The target was a bacterial helix-turn-helix transcriptional regulator: MGESPITLGKLIKSARLEAGLTQDNLATRVGVTSRYIMAIENENKYPSIQVLSKIICTLKISADTIFYPEMQHKTVMTPTY

The starting binder was an antibody Fv: VH: EVQLVESGGGLVQPGGSLRLSCAASGFDIDEYQMNWVRQAPGKGLEWVANIGTLLGRKYYVDSVRGRFTISRDNAKNSLYLQMNSLRAEDTAVYYCARNGENEEDGDSFEFEYWGQGTLVTVSS VL: DIQMTQSPSTLSASVGDRVTITCRASQSVNNVLAWYQQKPRKAPKLLIYKVSNLESGVPSRFSGSGSGTEFTLTISSLQPDDFATYYCQQLYGSTYTFGGGTKVEIK

Modelled complex:
């Protein structure tokens, strides 16, 4: 595959856009700044578990998609650091 | 240089099936949300279906749910709409549309690129 | 689902007129709203995204405003190329509802 690995940030951005939420909209719902959302999406900042939980609940992302990508379709991977 | 070209429209009897195709060029189809939008003769625009990027979530207008299936083939860089159990009310020009610029914008939701459409006529 | 009510449905105007088209949502769309222009037998063309941002290549006589549930498209000085049908679209959530359209005709 000649594509870059799928990151948590790309997954969150994809789900946010599908939900029709701006970065400001998501930030307000989660209780962080829009700059923090931008850092997660574009700069590989890893959120705390508390913030991640709010993000995935807001965006209706399955925790399995993030933590067990091999139990889903093989087109999604989380970064391991 | 982004281009979208629809095909597969035609005349079909009620209850029949058609598969619409949308060939994409100038971008990779798996990087953007893709949509089908239809317009009945002399009427306004109606969004029909959306397919997401990484999660591949599919959404439909209520009137087509269970009858239409949106899909894509990344190897062929193409979007599809499988239309089953067609009704006279499905008669329309069908457009494929791509959301705006890629991920650097952050907040691009609008349909920036459209094909020229393909006509589906459902009549007895 | 969010209903979009667009008014007027038809508008007659002369070249040089200021034209205003209104779109009302049944609930807040979090300012995720776009405007399109469509000419007969052509695909729609994006004019404005996120309420007020002008798409590249769109003349500056077009502008968008509004918030919450009420949005407007304004053409400050109508030109011959502007006779077309205009649609608003909300893009909040998983359904992307269009307004019913406004046809701008030569007076």
């Amino acid at each position: 595959m000649g594509e870059s690995p799928i990151t948590l940030g790309k997954l969150i951005k994809s789900a946010r856009l599908e939900a029709g939420l701006t970065q400001d909209n998501l930030a307000t719902r989660v209780g962080v700044t829009s700059r923090y959302i931008m850092a997660i999406e574009n700069e590989n900042k890893y959120p705390s578990i508390q913030v991640l939980s709010k993000i995935i609940c807001t965006l209706k992302i399955s925790a399995d998609t993030i933590f067990y990508p091999e139990m889903q379709h093989k087109t999604v991977m989380t970064p391991t650091y | 240089e982004v281009q979208l070209v629809e095909s597969g429209g035609g005349l079909v009897q009620p209850g029949g099936s058609l598969r619409l195709s949308c060939a994409a060029s100038g971008f990779d189809i798996d990087e953007y949300q893709m949509n089908w939008v239809r317009q009945a003769p002399g009427k306004g625009l109606e969004w029909v279906a959306n397919i997401g990027t990484l999660l591949g979530r599919k959404y439909y207008v209520d009137s087509v749910r269970g009858r239409f299936t949106i899909s894509r083939d990344n190897a062929k860089n193409s979007l599809y709409l499988q239309m089953n159990s067609l009704r006279a009310e499905d008669t329309a020009v069908y457009y494929c549309a791509r959301n705006g610029e890629n991920e650097e914008d952050g907040d691009s939701f609008e349909f920036e690129y459209w094909g020229q459409g393909t006509l589906v006529t459902v009549s007895s | 689902d969010i209903q979009m009510t667009q008014s007027p449905s038809t508008l007659s105007a002369s070249v040089g007129d200021r034209v205003t088209i209104t779109c009302r949502a049944s609930q807040s769309v979090n300012n995720v709203l776009a405007w399109y222009q469509q000419k007969p037998r052509k695909a729609p063309k994006l004019l404005i995204y996120k309420v007020s941002n002008l798409e590249s290549g769109v003349p500056s006589r077009f502008s968008g405003s509004g918030s919450g549930t009420e949005f407007t498209l304004t053409i400050s000085s109508l030109q011959p190329d502007d006779f077309a049908t205009y649609y608003c679209q909300q893009l909040y959530g998983s359904t992307y509802t269009f307004g019913g359209g406004t046809k701008v005709e030569i007076k």

The site centred on the target helix running through K10 to A19, and the G20 to Q23 turn after it. CDR-H2 lay along the helix, while CDR-H3 and CDR-L3 gathered around its end. HC and LC mark the binder's heavy and light chain residues, numbered sequentially along each chain rather than by an antibody scheme. All structures and binding effects here were computed, not observed in an experiment.

The first variant combined HC D30→Y and HC G106→E. D30 had no stable contact with the target, while the G106 backbone hydrogen-bonded to target R16. Introduced into the starting design, the pair produced no net change in predicted binding. Y30 only grazed target M1, and E106 held no lasting contact. Elsewhere, HC E104 reached target N42 and HC L55 reached A15, but HC D107 lost its packing on T22 and LC G93 its bond to A19. Gains and losses may have cancelled, and the starting design stayed as the baseline.

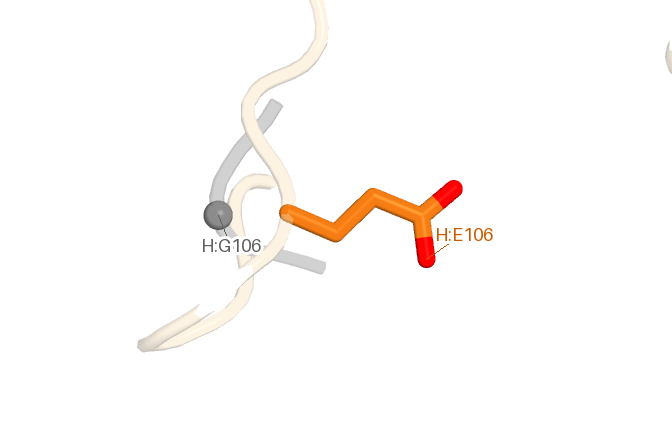
HC G106→E, with the old binder laid onto the new pose, the old residue gray and the new orange; target residues, blue in these close-ups, are too distant to appear here. Throughout, dashed lines are the polar contacts of just the one model drawn; the text counts only contacts that most of the models share.

Next came HC L54→I with LC V32→Q. L54 packed against target I6, K10, L11 and S14, with a backbone hydrogen bond to S14, and V32 brushed G20, T22 and N25. These substitutions enhanced predicted affinity and became the baseline. I54 kept the leucine's contacts, while Q32 hydrogen-bonded to the target G20 backbone and packed on T22. HC R57 also gained a salt bridge to target E18, although HC G106, LC G93 and LC Y96 lost their bonds to R16, A19 and E18 respectively. A longer, polar side chain plausibly suited the turn's exposed backbone, but neither edit was tested alone.

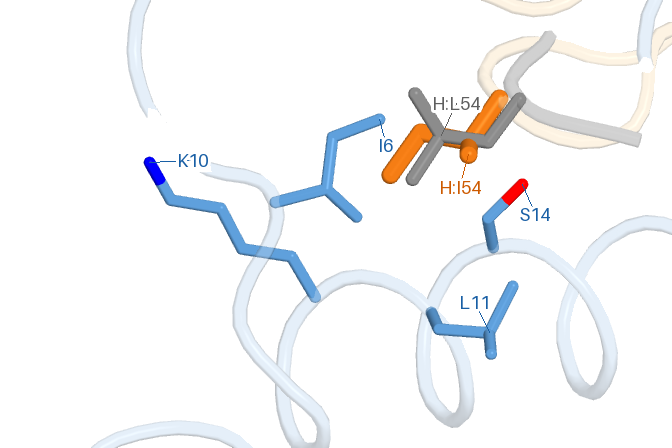
HC L54→I beside target I6, K10, L11 and S14.

HC R57→Y replaced an arginine that packed on target E18, formed a salt bridge with it, and hydrogen-bonded to the backbone of L59 and K60. Judged against the baseline, it conferred greatly diminished binding in the prediction and was dropped. No reliable pose emerged, so there were no new contacts to read. Tyrosine lacks arginine's positive charge and its spread of hydrogen-bond donors, which probably mattered here.

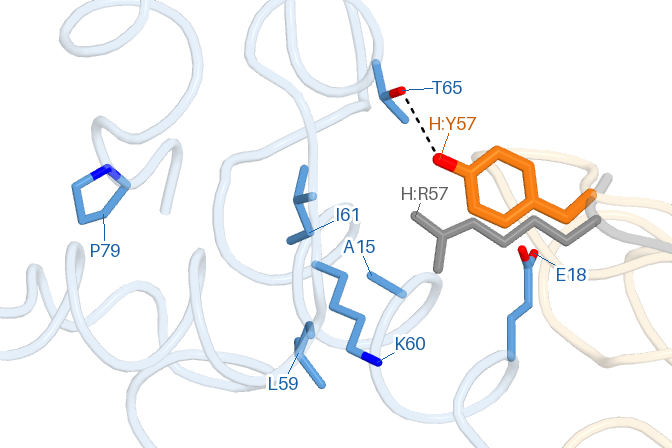
HC R57→Y with target A15, E18, L59, K60 and I61 among the surrounding residues.

Another variant paired HC I54→T with LC G93→S. I54 covered the target patch of I6, K10, L11 and S14, and G93 now made a backbone-to-backbone hydrogen bond with target G20. Together the edits produced a large predicted loss in binding and were discarded. The complex could not be modelled with confidence. Threonine offers less hydrophobic surface, and serine adds a side chain at a close backbone approach, so either could have been responsible.

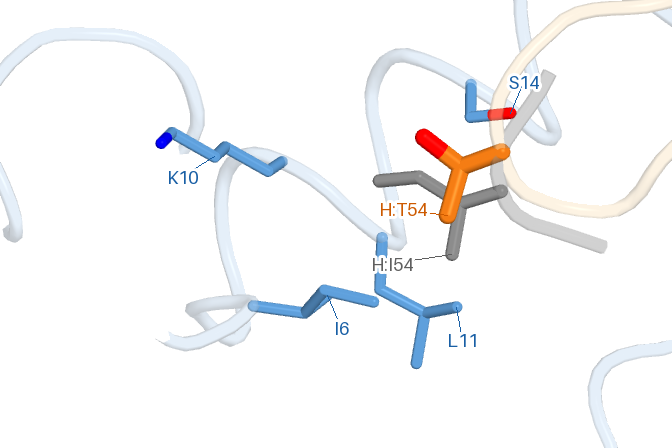
HC I54→T next to target I6, K10, L11 and S14.

LC G93→T then changed only that glycine, the backbone partner of target G20. The substitution sharply reduced predicted affinity and was not kept. Again the pose was uncertain. The position therefore looked sensitive in its own right, and the serine result was consistent with that. Glycine may have allowed a loop shape or a closeness that a side chain would disturb.

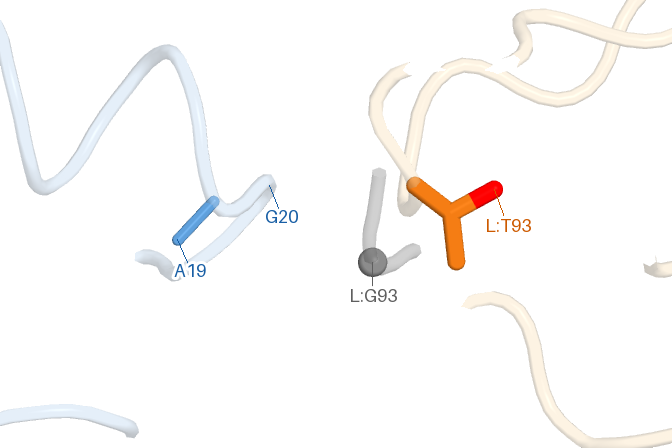
LC G93→T near target A19 and G20.

HC G52→S altered a glycine in only faint contact with target E18. Against the baseline, computed binding was much weaker, so the glycine stayed. No dependable pose was found, and so slight an original contact does not explain the loss. One possibility is that G52 let CDR-H2 take the shape that presented HC T53, I54 and R57 to the target.

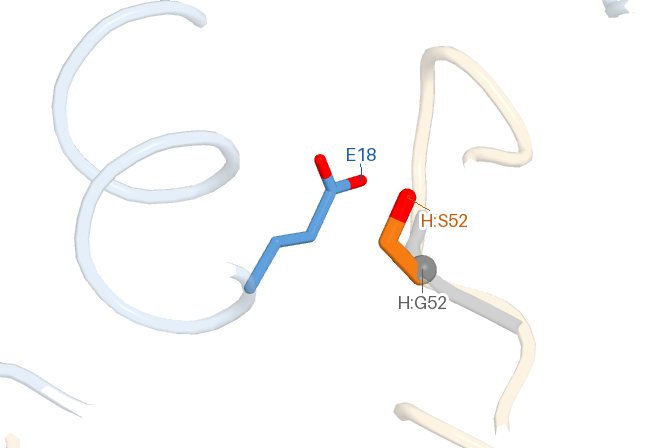
HC G52→S and target E18, with the variant laid onto the earlier design's pose.

HC R57→L returned to the arginine that linked target E18 with the L59 and K60 backbone. Introduced into the baseline, it produced a steep drop in predicted binding and was set aside. This variant also lacked a credible pose. Leucine can mimic arginine's aliphatic stem but not its charged tip, so, as with tyrosine, packing alone seemed insufficient.

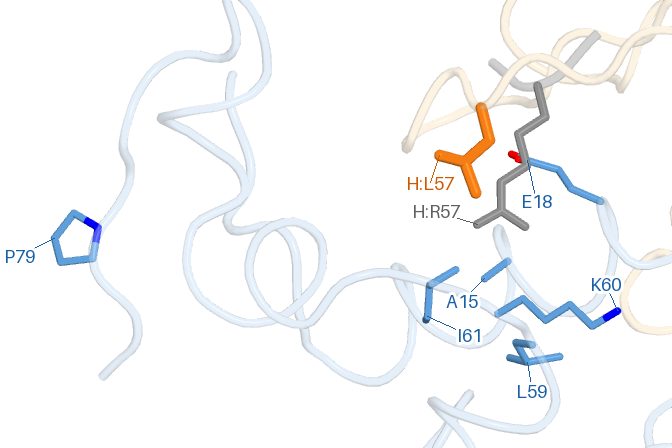
HC R57→L with target A15, E18, L59, K60, I61 and P79.

HC R57→F was tried together with HC D107→N. R57 had its bonds to target E18, L59 and K60, while D107 formed a salt bridge with R16, packed on T22 and hydrogen-bonded to the Q23 backbone. The substitutions greatly reduced predicted affinity, and neither was retained. The model gave no trustworthy arrangement of the complex. Both edits removed a charge used in a salt bridge, but given the other R57 variants, losing the arginine could have been enough. The cost of D107→N itself remained unknown.

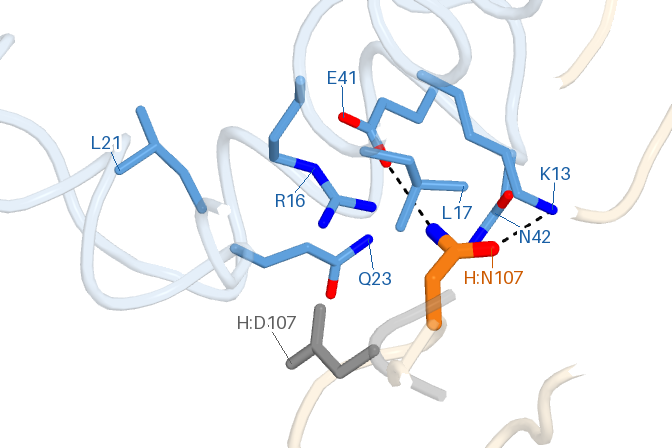
HC D107→N among target residues including R16, L17, L21 and Q23.

LC Y96→E replaced a tyrosine that by now just grazed target L17. Judged against the baseline, it conferred diminished predicted binding and was left out. E96 made no persistent target contact. The contacts say little about why, though an unpaired negative charge near target L17 and E18 could be unfavorable, or the ring may have supported the neighboring loops.

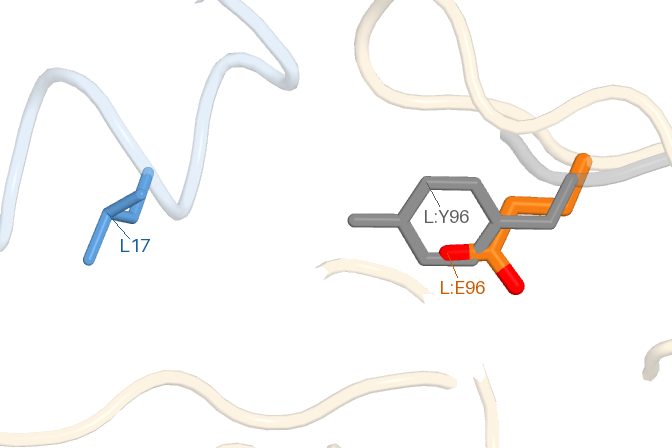
LC Y96→E near target L17.

LC S94→T changed a serine that lightly touched target E18 and A19. This edit produced a gain in predicted binding and joined the baseline. T94 packed on A19. Threonine keeps the hydroxyl and adds a methyl group, which probably filled a little space against the alanine at the end of the helix.

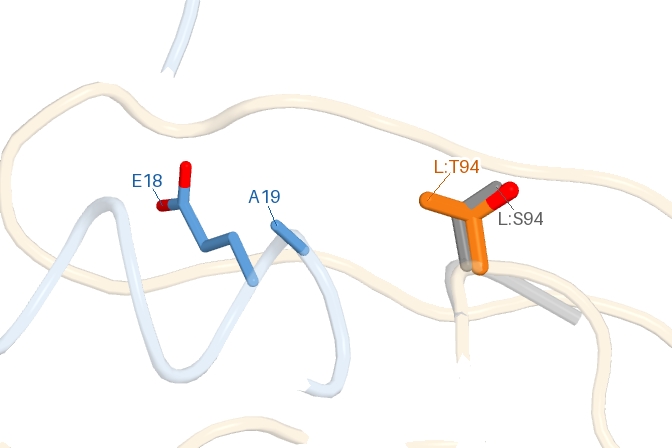
LC S94→T beside target E18 and A19.

HC G106→N revisited a glycine that now sat at the fringe of target K13, R16 and L17. The substitution enhanced predicted affinity and was carried forward. N106 hydrogen-bonded to target K13 and N42, restored the backbone bond to R16, and packed on Q23. A short amide that can both donate and accept hydrogen bonds seemed to fit this polar cluster. The longer, charged glutamate had found no steady partner here, though it came with another edit and on an earlier baseline.

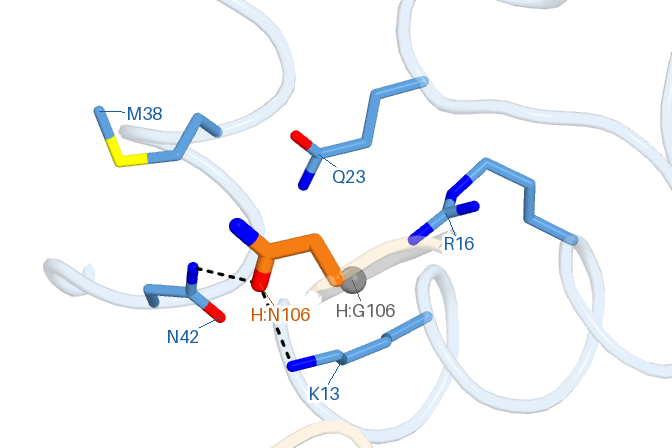
HC G106→N with target K13, R16, Q23, M38 and N42.

HC G56→A added a methyl group to a residue in marginal contact with target E18. Compared with the baseline, it conferred essentially no change in predicted binding and was not adopted. A56 touched E18 just as lightly, and elsewhere HC N106 picked up packing on target K13. There was apparently room for the methyl, but little for it to do.

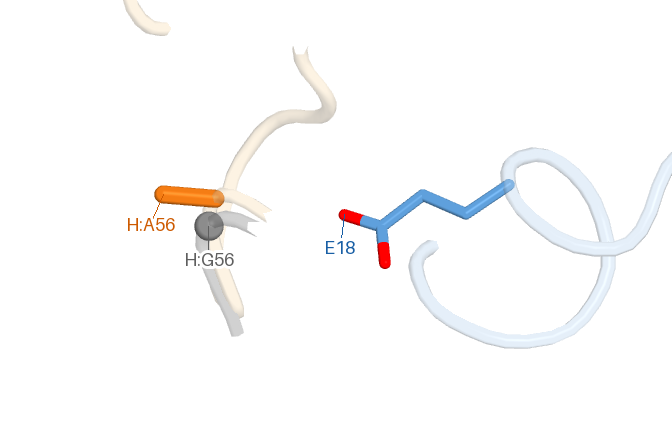
HC G56→A near target E18.

LC Y92→R replaced a tyrosine that packed on target L21 and hydrogen-bonded to R29. Placed in the baseline, it produced a loss in predicted binding, so the tyrosine stayed. R92 kept neither interaction and brought its positive charge close to R29. Both the lost packing and the repulsion probably contributed.

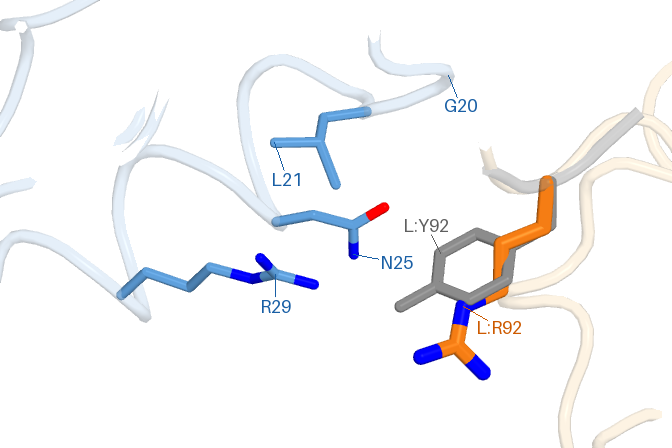
LC Y92→R with target G20, L21, N25 and R29.

HC I54→L and LC Y92→D were introduced together. I54 sat on target I6, K10, L11 and S14, and Y92 on L21 and R29. The pair greatly reduced predicted affinity and was rejected. L54 kept the isoleucine's contacts, but D92 merely brushed target G20 and made no salt bridge with R29. HC R57 lost its salt bridge to E18 and LC Q32 its bond to G20, while HC L55 gained a backbone bond to E18. The edits' shares could not be separated, but both Y92 variants suggested that a charge of either sign was a poor substitute for the ring on L21.

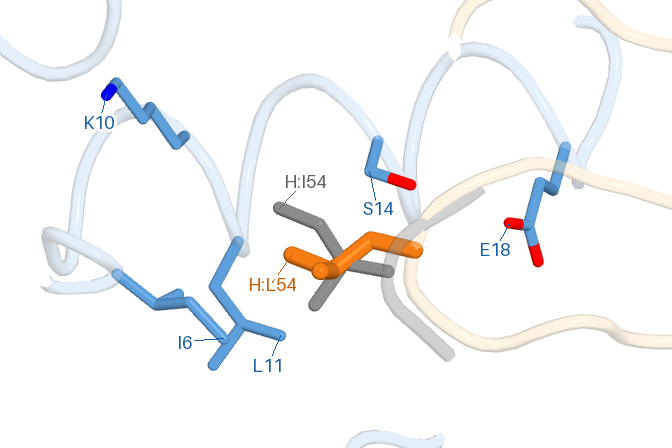
HC I54→L beside target I6, K10, L11, S14 and E18.

LC N30→D was combined with LC L91→A. N30 hydrogen-bonded to target T22, and L91 lay just within reach of G20. Judged against the baseline, they conferred diminished predicted binding and were not kept. D30 bonded to target N25 instead, while A91 still only skimmed G20. Losing the T22 bond may have hurt, as might removing leucine's bulk from CDR-L3.

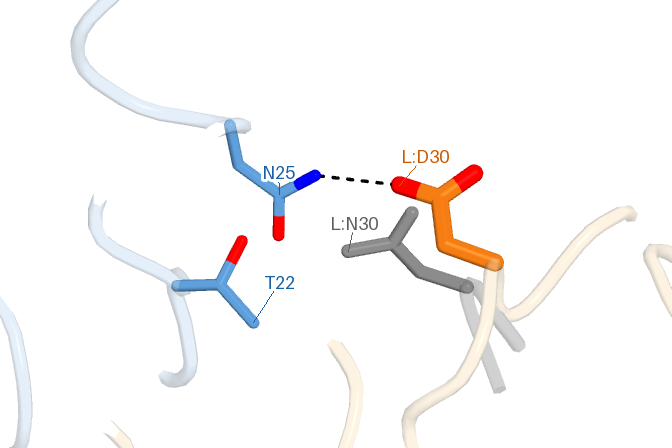
LC N30→D with target T22 and N25.

The best design overall carried HC L54→I, HC G106→N, LC V32→Q and LC S94→T: VH: EVQLVESGGGLVQPGGSLRLSCAASGFDIDEYQMNWVRQAPGKGLEWVANIGTILGRKYYVDSVRGRFTISRDNAKNSLYLQMNSLRAEDTAVYYCARNGENEEDNDSFEFEYWGQGTLVTVSS VL: DIQMTQSPSTLSASVGDRVTITCRASQSVNNQLAWYQQKPRKAPKLLIYKVSNLESGVPSRFSGSGSGTEFTLTISSLQPDDFATYYCQQLYGTTYTFGGGTKVEIK

It was predicted to bind far better than the starting design, with moderate confidence in the modelled interface.

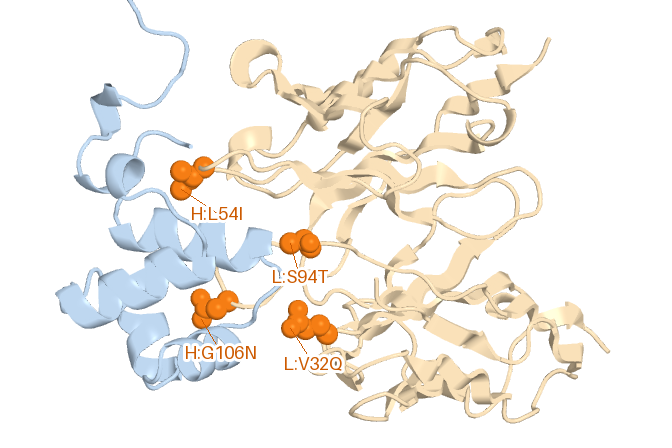
The final complex, with the target pale blue, the binder pale orange and the side chains that differ from the start as orange spheres.

For this target, the predictions favored hydrophobic cover along the helix and well-placed polar groups around its end. HC I54 and L55 covered the patch around target L11, and HC F109 lay on L17, G20 and L21, although L55 and F109 were never varied. The clearest requirement was arginine at HC 57, bridging target E18 and the L59 and K60 backbone. Target R16 was paired with HC D107, and a short amide at HC 106 suited K13 and N42. On the light chain, the favored set was amides at 30 and 32 for target T22 and G20, tyrosine at 92 for L21 and R29, and threonine at 94 for A19.

The predictions argued against uncharged replacements for HC R57, charged residues at LC 92, glutamate at LC 96, and giving up the glycines at HC 52 and LC 93. The clearest modelled gains came where a lightly engaged residue was given a slightly larger side chain with a partner in reach.